# Mutating a minibinder against 8-oxo-dGTP diphosphatase

The target was 8-oxo-dGTP diphosphatase from the Patescibacteria group.

Target sequence: MLDQKLEKNKYCVIVNGVVVKDGKILLAQRSLEEKHVPGCWSPPGGKLEETGTVWHALEKTVKKEILEEVGVEVEDKMYLLANNTFEHKEDDLLVLANVFLCKYKSGEPKPLEDTIAVKWVGEDEIGNYEFTHDNVKNYIVKAFEFLKNNQW

Starting binder sequence: GRLARQFRAVEERLGPQAAEYLRLVNSGRASDRQVDRLAAFYAWFVKSRAQGRKSSPVVIEAFQALREVALSSPQGEAFRRAFDEHMAQ

Backbone model:
């Protein structure tokens, strides 16, 4: 019984990085060639694929995904802005999402891999975008609230 | 005019790839795959709205522009057939 409960609670772990520069955040657009949520926007991110004992695995993953998808380097210091669980019922997956606030360090943003467009977006512009998930809009709002109340 | 405004709305709200594919459909030069992917994108929007996802008025207007231009184009029948196929999935 205990072993079955542990197996039922296996999570796919994902990270997203809200990269901040000059009060704006960096969004990446999915290609129309994608089967799921084509043409939608989100901060760059991906799955945790590390195995074994790895320290700072979430931060390492988000830094890697940002560089690979949009060509940007971020500072090592990050803030865990939010985390949440959700279920992809169509794939029978439980997901633990981790959202980091990241500080831009260097690099010209560009669409790499399966990303088709990138854009620095201000708070007053977020309503102009279709996001991959409603939770994305929610944590973007949290990011702008954090920036208003903190030096970042 | 109207067509220029429609393409601007699509590019600004739905991105450069959607605008590119729409220009090709409107000129009759889109490949079968490009027609299919544009239709799939619009079908996804229709389905997501039917499932309760909310979109801003400017995004809705952009998708309406996409549909209107695509259906009235030389490849409009191909677009319609691809859209119907995606809606059936």
């Amino acid at each position: 019984m205990l072993d079955q409960k542990l197996e039922k609670n296996k999570y796919c772990v994902i990270v997203n990085g809200v990269v901040v520069k000059d009060g704006k955040i960096l969004l990446a657009q999915r290609s129309l060639e994608e089967k799921h949520v084509p043409g939608c926007w989100s901060p760059p991110g991906g799955k945790l694929e590390e195995t074994g004992t790895v320290w700072h695995a979430l931060e390492k993953t988000v830094k890697k995904e940002i560089l690979e998808e949009v060509g940007v380097e971020v500072e090592d210091k990050m803030y865990l802005l939010a985390n949440n669980t959700f279920e992809h019922k169509e794939d029978d997956l439980l997901v633990l999402a981790n959202v980091f606030l990241c500080k831009y360090k260097s690099g010209e943003p560009k669409p790499l891999e399966d990303t088709i467009a990138v854009k620095w977006v201000g708070e007053d512009e977020i309503g102009n975008y279709e996001f991959t998930h409603d939770n994305v809009k929610n944590y973007i709002v949290k990011a702008f609230e954090f920036l208003k109340n903190n030096q970042w | 005019g109207r067509l220029a405004r429609q393409f601007r709305a699509v590019e600004e709200r739905l991105g450069p790839q959607a605008a590119e594919y729409l220009r090709l459909v409107n000129s009759g030069r889109a490949s079968d795959r490009q027609v299919d992917r544009l239709a799939a994108f619009y079908a996804w929007f229709v389905k997501s709205r039917a499932q309760g996802r909310k979109s801003s008025p400017v995004v809705i207007e952009a998708f309406q522009a996409l549909r209107e231009v695509a259906l009235s184009s030389p490849q409009g029948e191909a677009f319609r057939r691809a859209f119907d196929e995606h809606m059936a999935q």

All structures and outcomes below were computed, and none was verified by measurement.

## Gln17Arg

Gln17, in binder helix 2, hydrogen-bonded to the backbone of target Leu32 and lay against target Leu32 and Ile116. In terms of predicted binding, Gln17Arg made the candidate inferior to the parent sequence, the best design so far. The complex could not be modelled reliably, but the longer, charged arginine may have fitted poorly where glutamine met the backbone.

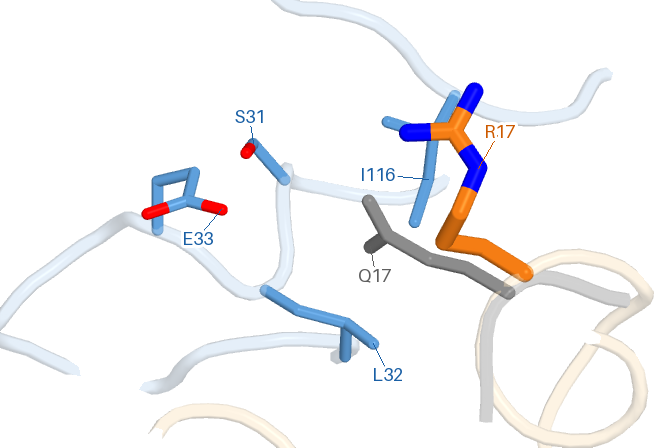
Gln17Arg, with the old side chain in gray, the new one in orange, and target Ser31, Leu32, Glu33 and Ile116 in blue. These views use one predicted model apiece and draw its polar contacts as dashes; some don't hold up in repeat predictions, and the text doesn't count them.

## Pro16Asp

Pro16, also in binder helix 2, rested against target Ala117. Following Pro16Asp, predicted affinity stayed near that of the parent sequence, which was retained. Aspartate found no lasting partner on the target, suggesting that the proline contact contributed little.

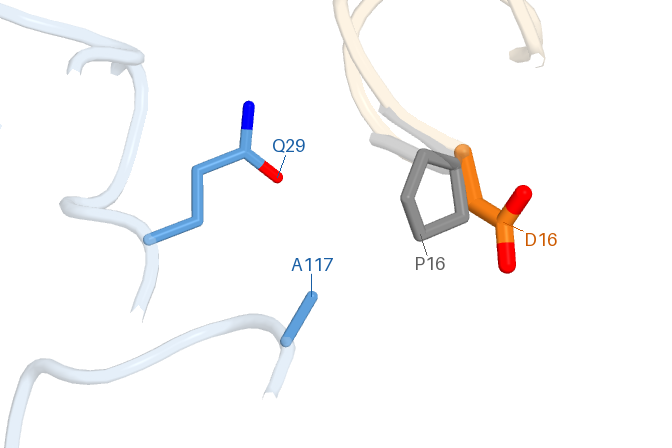
Pro16Asp beside target Gln29 and Ala117.

## Pro16Tyr and Leu38Tyr

This candidate put tyrosines in place of binder Pro16, which touched target Ala117, and Leu38 in helix 3, which grazed target Leu32. According to the prediction, it bound worse than the parent sequence and was discarded. No dependable binding arrangement emerged. Either large ring might have crowded the interface, but their effects could not be separated.

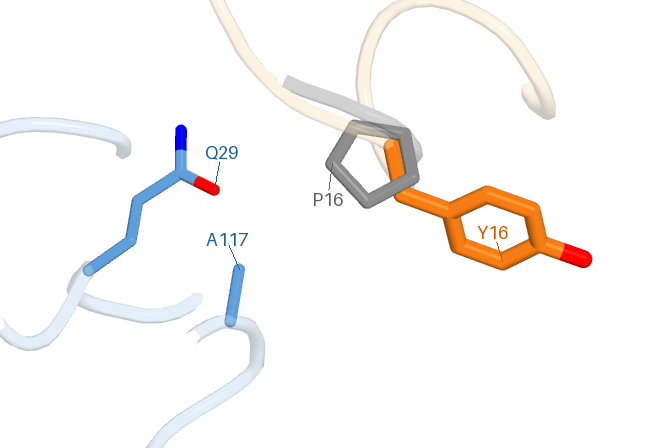
Pro16Tyr near target Gln29 and Ala117.

## Gly76Pro

Gly76, in binder helix 5, had no regular contact with the target. For the Gly76Pro variant, the computed strength of binding persisted, and the parent sequence stood. Proline made no regular contact either. Although it often disrupts helices, it appeared to be tolerated here.

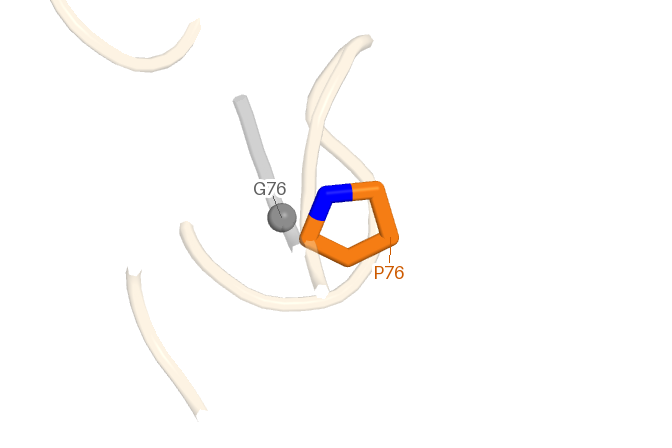
Gly76Pro, with no target residue close enough to be drawn.

## Ala18Val and Phe41Met

Ala18, in binder helix 2, brushed target Leu32, while Phe41 in helix 3 lay across target Leu32, Pro38 and Gly39. With Ala18Val and Phe41Met, the binder was expected to grip the target worse than the parent sequence, and both were dropped. Its placement was uncertain. Branched valine suits helices less well than alanine, and flexible methionine lacks a flat ring, so either could have been responsible.

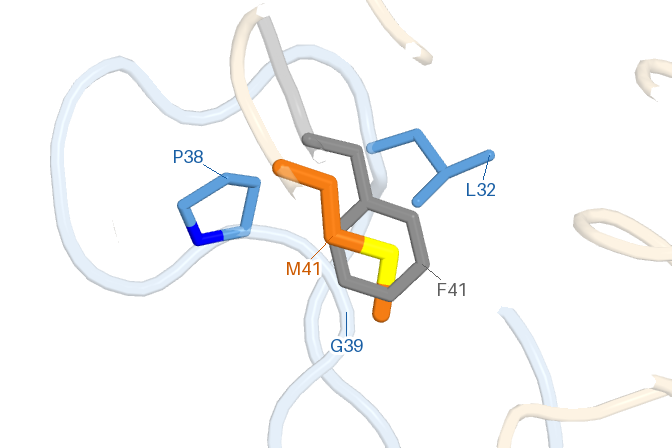
Phe41Met beside target Leu32, Pro38 and Gly39.

## Phe41Leu

Here binder Phe41, the ring covering target Leu32, Pro38 and Gly39, was mutated alone. In modelled binding, Phe41Leu left the candidate far inferior to the parent sequence, so phenylalanine stayed. The new contacts could not be assigned with confidence. Since leucine is also nonpolar, this patch probably required the shape and reach of the ring as well as its hydrophobicity.

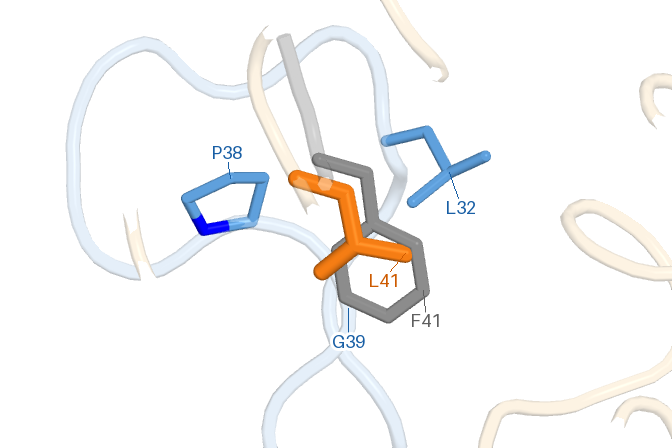
Phe41Leu with target Leu32, Pro38 and Gly39.

## Arg13Tyr and Val59Ile

Arg13, in binder helix 1, leaned on target Asn128 and hydrogen-bonded to it, while Val59 in helix 4 only skimmed target Asn128, Tyr129 and Glu130. Following Arg13Tyr and Val59Ile, predicted affinity increased, and this candidate became the parent sequence.

Binder Tyr13 lay against target Asn128 without the hydrogen bond, and binder Ile59 settled against target Asn128 and Glu130. An aromatic face and one extra carbon plausibly gave a closer fit to this target loop, though neither mutation could be credited alone.

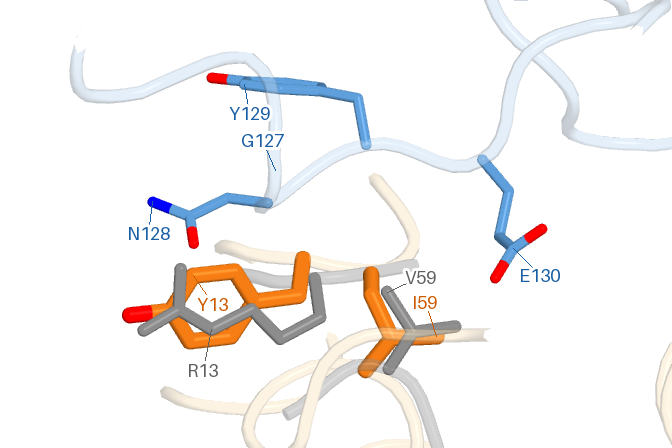
Arg13Tyr and Val59Ile around target Gly127, Asn128, Tyr129 and Glu130.

## Asp84Glu

Asp84, in binder helix 5, made no sustained contact with the target. According to the prediction, the Asp84Glu variant bound much like the parent sequence, and it was not adopted. Glutamate also stayed out of contact. Elsewhere, binder Ile59 gained packing with target Tyr129 and binder Arg37 lost packing with target Glu33, to no evident net effect.

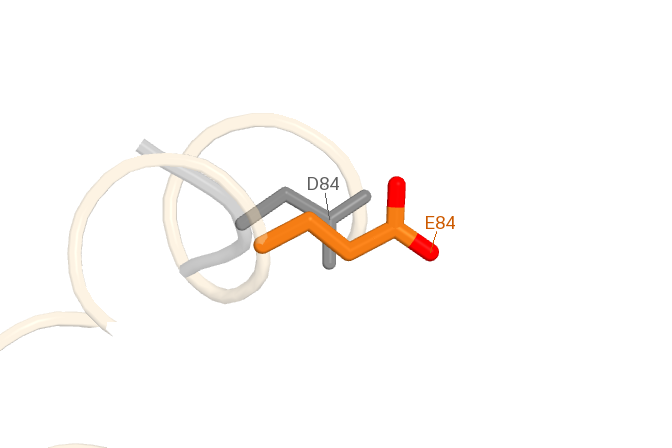
Asp84Glu, with no target residue near enough to appear.

## Ser55Tyr and Ile59Thr

Ser55, in a binder loop, hydrogen-bonded to target Glu130, and Ile59 in helix 4 pressed against target Asn128 and Glu130. For the variant carrying Ser55Tyr and Ile59Thr, computed binding strength shrank relative to the parent sequence, and the pair was rejected.

Binder Tyr55 and Arg53 now packed against target Glu130, while binder Thr59 hydrogen-bonded to the backbone of target Asn128. These contacts apparently did not offset the added bulk at position 55, the lost isoleucine packing, or both.

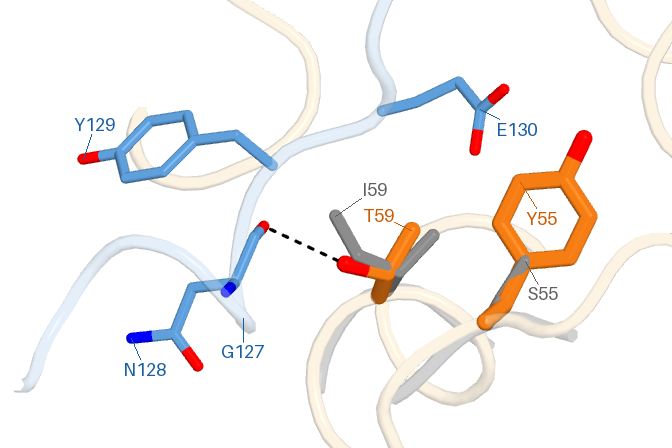
Ser55Tyr and Ile59Thr near target Gly127, Asn128, Tyr129 and Glu130.

## Glu12Asn

Glu12, in binder helix 1, formed a salt bridge with target Lys119. With Glu12Asn, the binder was predicted to grip the target about as well as the parent sequence, which was kept. Asparagine scarcely reached the lysine, and binder Ile59 exchanged its contact with target Glu130 for one with Tyr129. The bridge seemed dispensable, as ion pairs exposed to water often are.

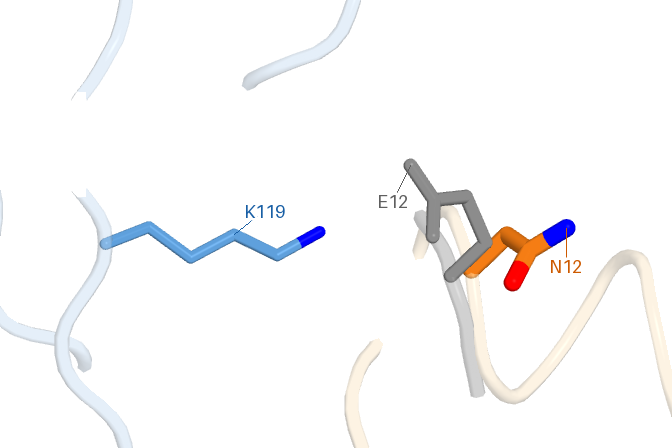
Glu12Asn beside target Lys119.

## Arg33Asn

Arg33, in binder helix 3, made a salt bridge with target Glu33. In terms of expected binding, Arg33Asn put the candidate on par with the parent sequence, and it was not carried forward. Asparagine hydrogen-bonded to the same glutamate, so a neutral polar partner appeared sufficient.

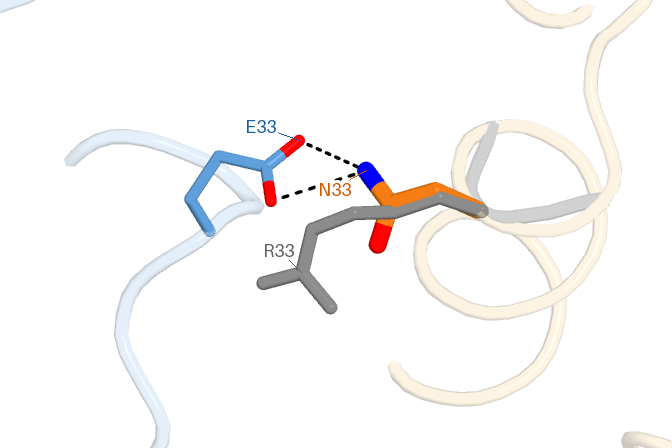
Arg33Asn with target Glu33.

## Ile60Lys

Ile60, in binder helix 4, had no consistent contact with the target. Following Ile60Lys, modelled affinity rose above that of the parent sequence, and the mutation was kept.

Lysine did not engage the target either, but binder Arg53 gained a salt bridge with target Asp134, and binder Ile59 gained packing with target Tyr129. The benefit was presumably indirect. The Tyr129 contact had also appeared in candidates that brought no gain, making the new bridge the likelier contributor.

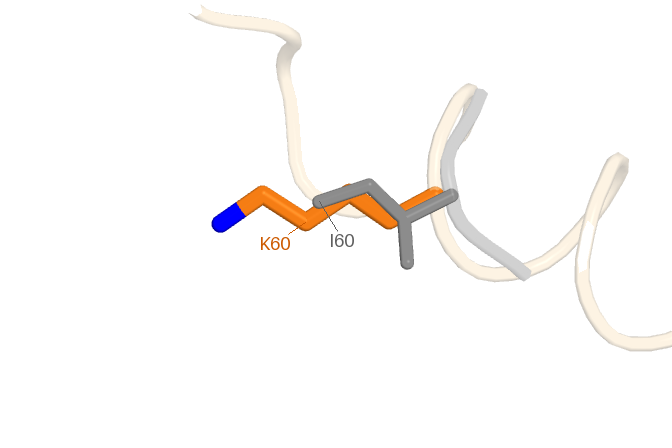
Ile60Lys, with no target residue within drawing range.

## Phe41Trp

This mutation enlarged the helix 3 ring that sat on target Leu32, Pro38 and Gly39. According to the prediction, the Phe41Trp variant bound worse than the parent sequence and was set aside.

Tryptophan kept those partners and added target Cys40. However, binder Gln17 lost a hydrogen bond to target Ser31, and binder Trp44 lost its packing with target Pro38. The larger ring probably disturbed its neighbours. Taken with the leucine result, this suggested a site closely matched to phenylalanine.

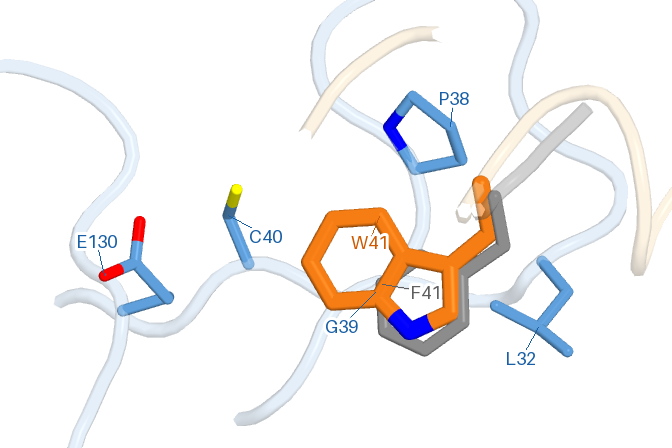
Phe41Trp among target Leu32, Pro38, Gly39 and Cys40.

## Ser55Arg

Binder Ser55, the loop residue hydrogen-bonded to target Glu130, was replaced with arginine. The predicted strength of binding fell below that of the parent sequence, and serine remained. Arginine nevertheless lay against the glutamate and formed a salt bridge with it. As may have happened with tyrosine, accommodating a large side chain here perhaps cost more than its contacts returned.

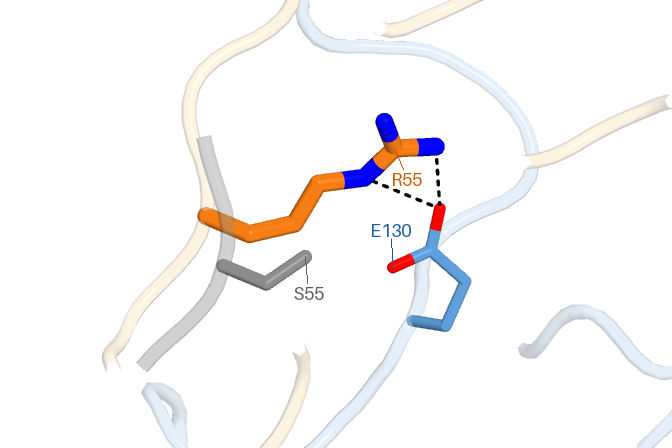
Ser55Arg beside target Glu130.

## Trp44Asn

Trp44, in binder helix 3, spread over target Val37, Pro38, Cys40 and Glu130. With Trp44Asn, the binder was predicted to grip the target far better, and this candidate became the parent sequence.

Asparagine made only glancing contact with target Val37, Pro38 and Cys40, and binder Ser55 lost its hydrogen bond to target Glu130. These losses did not explain the gain. One possibility was that the bulky indole had hindered the seating of the surrounding interface.

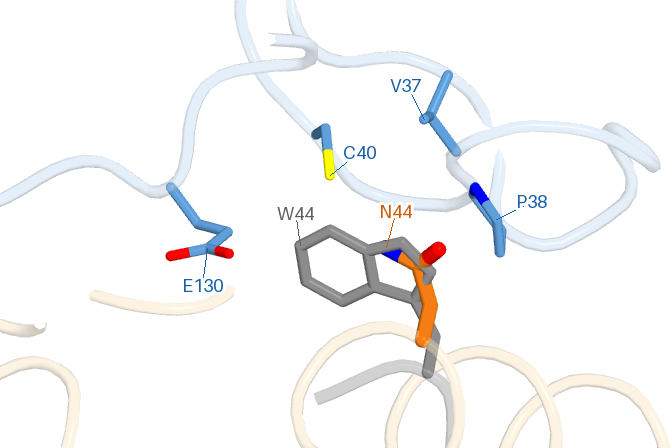
Trp44Asn near target Val37, Pro38, Cys40 and Glu130.

## Val58Ser

Val58, in binder helix 4, rested on target Asn128. In computed binding, Val58Ser made the candidate inferior to the parent sequence, so valine was retained. The smaller, polar serine hardly reached Asn128, suggesting that nonpolar bulk helped the binder fit this loop.

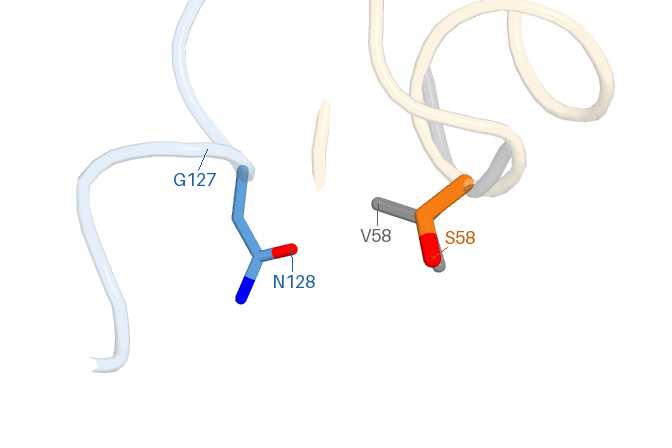
Val58Ser with target Gly127 and Asn128.

## Asp84Glu in a later parent sequence

Binder Asp84, still without a regular target contact, was again changed to glutamate, now alongside Lys60 and Asn44. With the parent sequence as reference, predicted affinity decreased, and the mutation was dropped. Glutamate made no lasting contact, leaving the result unexplained. A mutation that was neutral in one background had not stayed neutral in another.

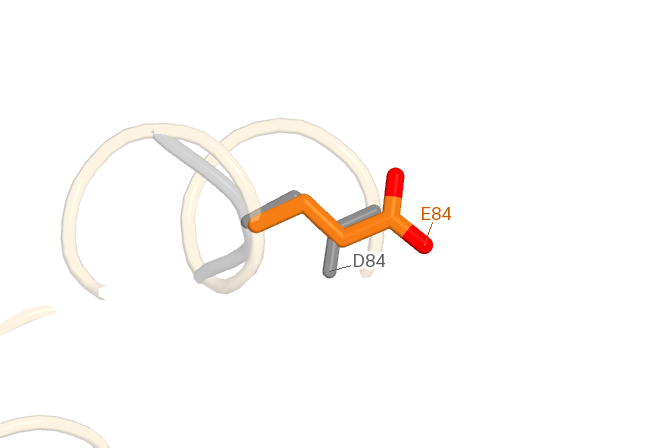
Asp84Glu, with no target residue close enough to show.

## Gln17Tyr

Binder Gln17 hydrogen-bonded to target Ser31 and the backbone of target Leu32, while lying against target Leu32 and Ile116. According to the prediction, the Gln17Tyr variant bound far worse than the parent sequence and was rejected.

Tyrosine kept only the Ile116 contact, and binder Pro16 came away from target Ala117. New packing of binder Asn44 with target Val37, and of binder Phe63 with target Glu130, did not compensate. Together with the arginine result, this suggested that the site needed the size and hydrogen-bonding geometry of glutamine.

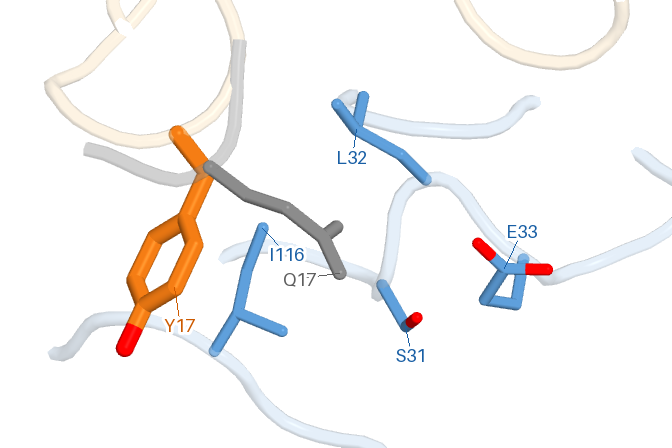
Gln17Tyr beside target Ser31, Leu32, Glu33 and Ile116.

## Arg13Tyr, Trp44Asn, Val59Ile and Ile60Lys together

The best design overall carried these four mutations. It was predicted to bind far better than the starting binder, and its interface was modelled with confidence.

Final binder sequence: GRLARQFRAVEEYLGPQAAEYLRLVNSGRASDRQVDRLAAFYANFVKSRAQGRKSSPVIKEAFQALREVALSSPQGEAFRRAFDEHMAQ

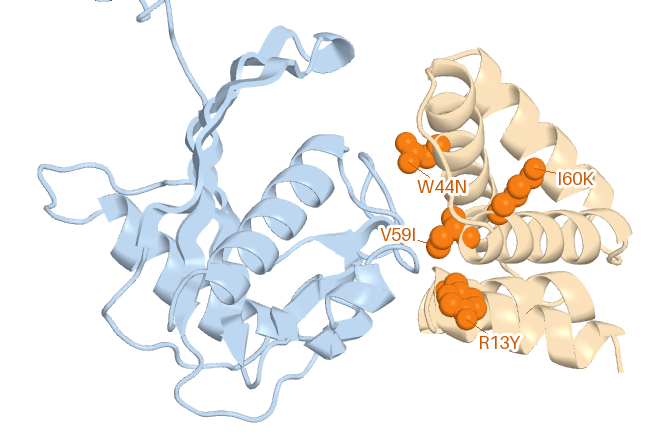
The whole final complex, with the target in pale blue, the binder in pale orange and the mutated side chains as orange spheres.

Around target Leu32, the predictions favored glutamine at binder position 17, for its hydrogen bonds, and phenylalanine at 41, for a flat ring of suitable size. Every candidate that replaced either fared worse. Binder Tyr21 and Arg37 also held this region, although neither was varied.

Along the target stretch from Gly127 to Asp134, the predictions favored packing by binder Val58 and by Tyr13 and Ile59 taken together. Binder Arg49 and Arg53, neither of them mutated, supplied positive charge to target Glu130, and Arg53 also reached target Asp134, perhaps helped by lysine at binder position 60. At binder position 44, the small, polar asparagine was strongly preferred to tryptophan, while positions 12, 16 and 33 each tolerated a small polar replacement.

The changes to avoid in the binder were larger side chains at 17 and 55, leucine or tryptophan at 41, and small polar residues at 58 and possibly 59. Added contacts alone were a poor guide to predicted affinity, which appeared to depend more on how well each side chain fitted its site.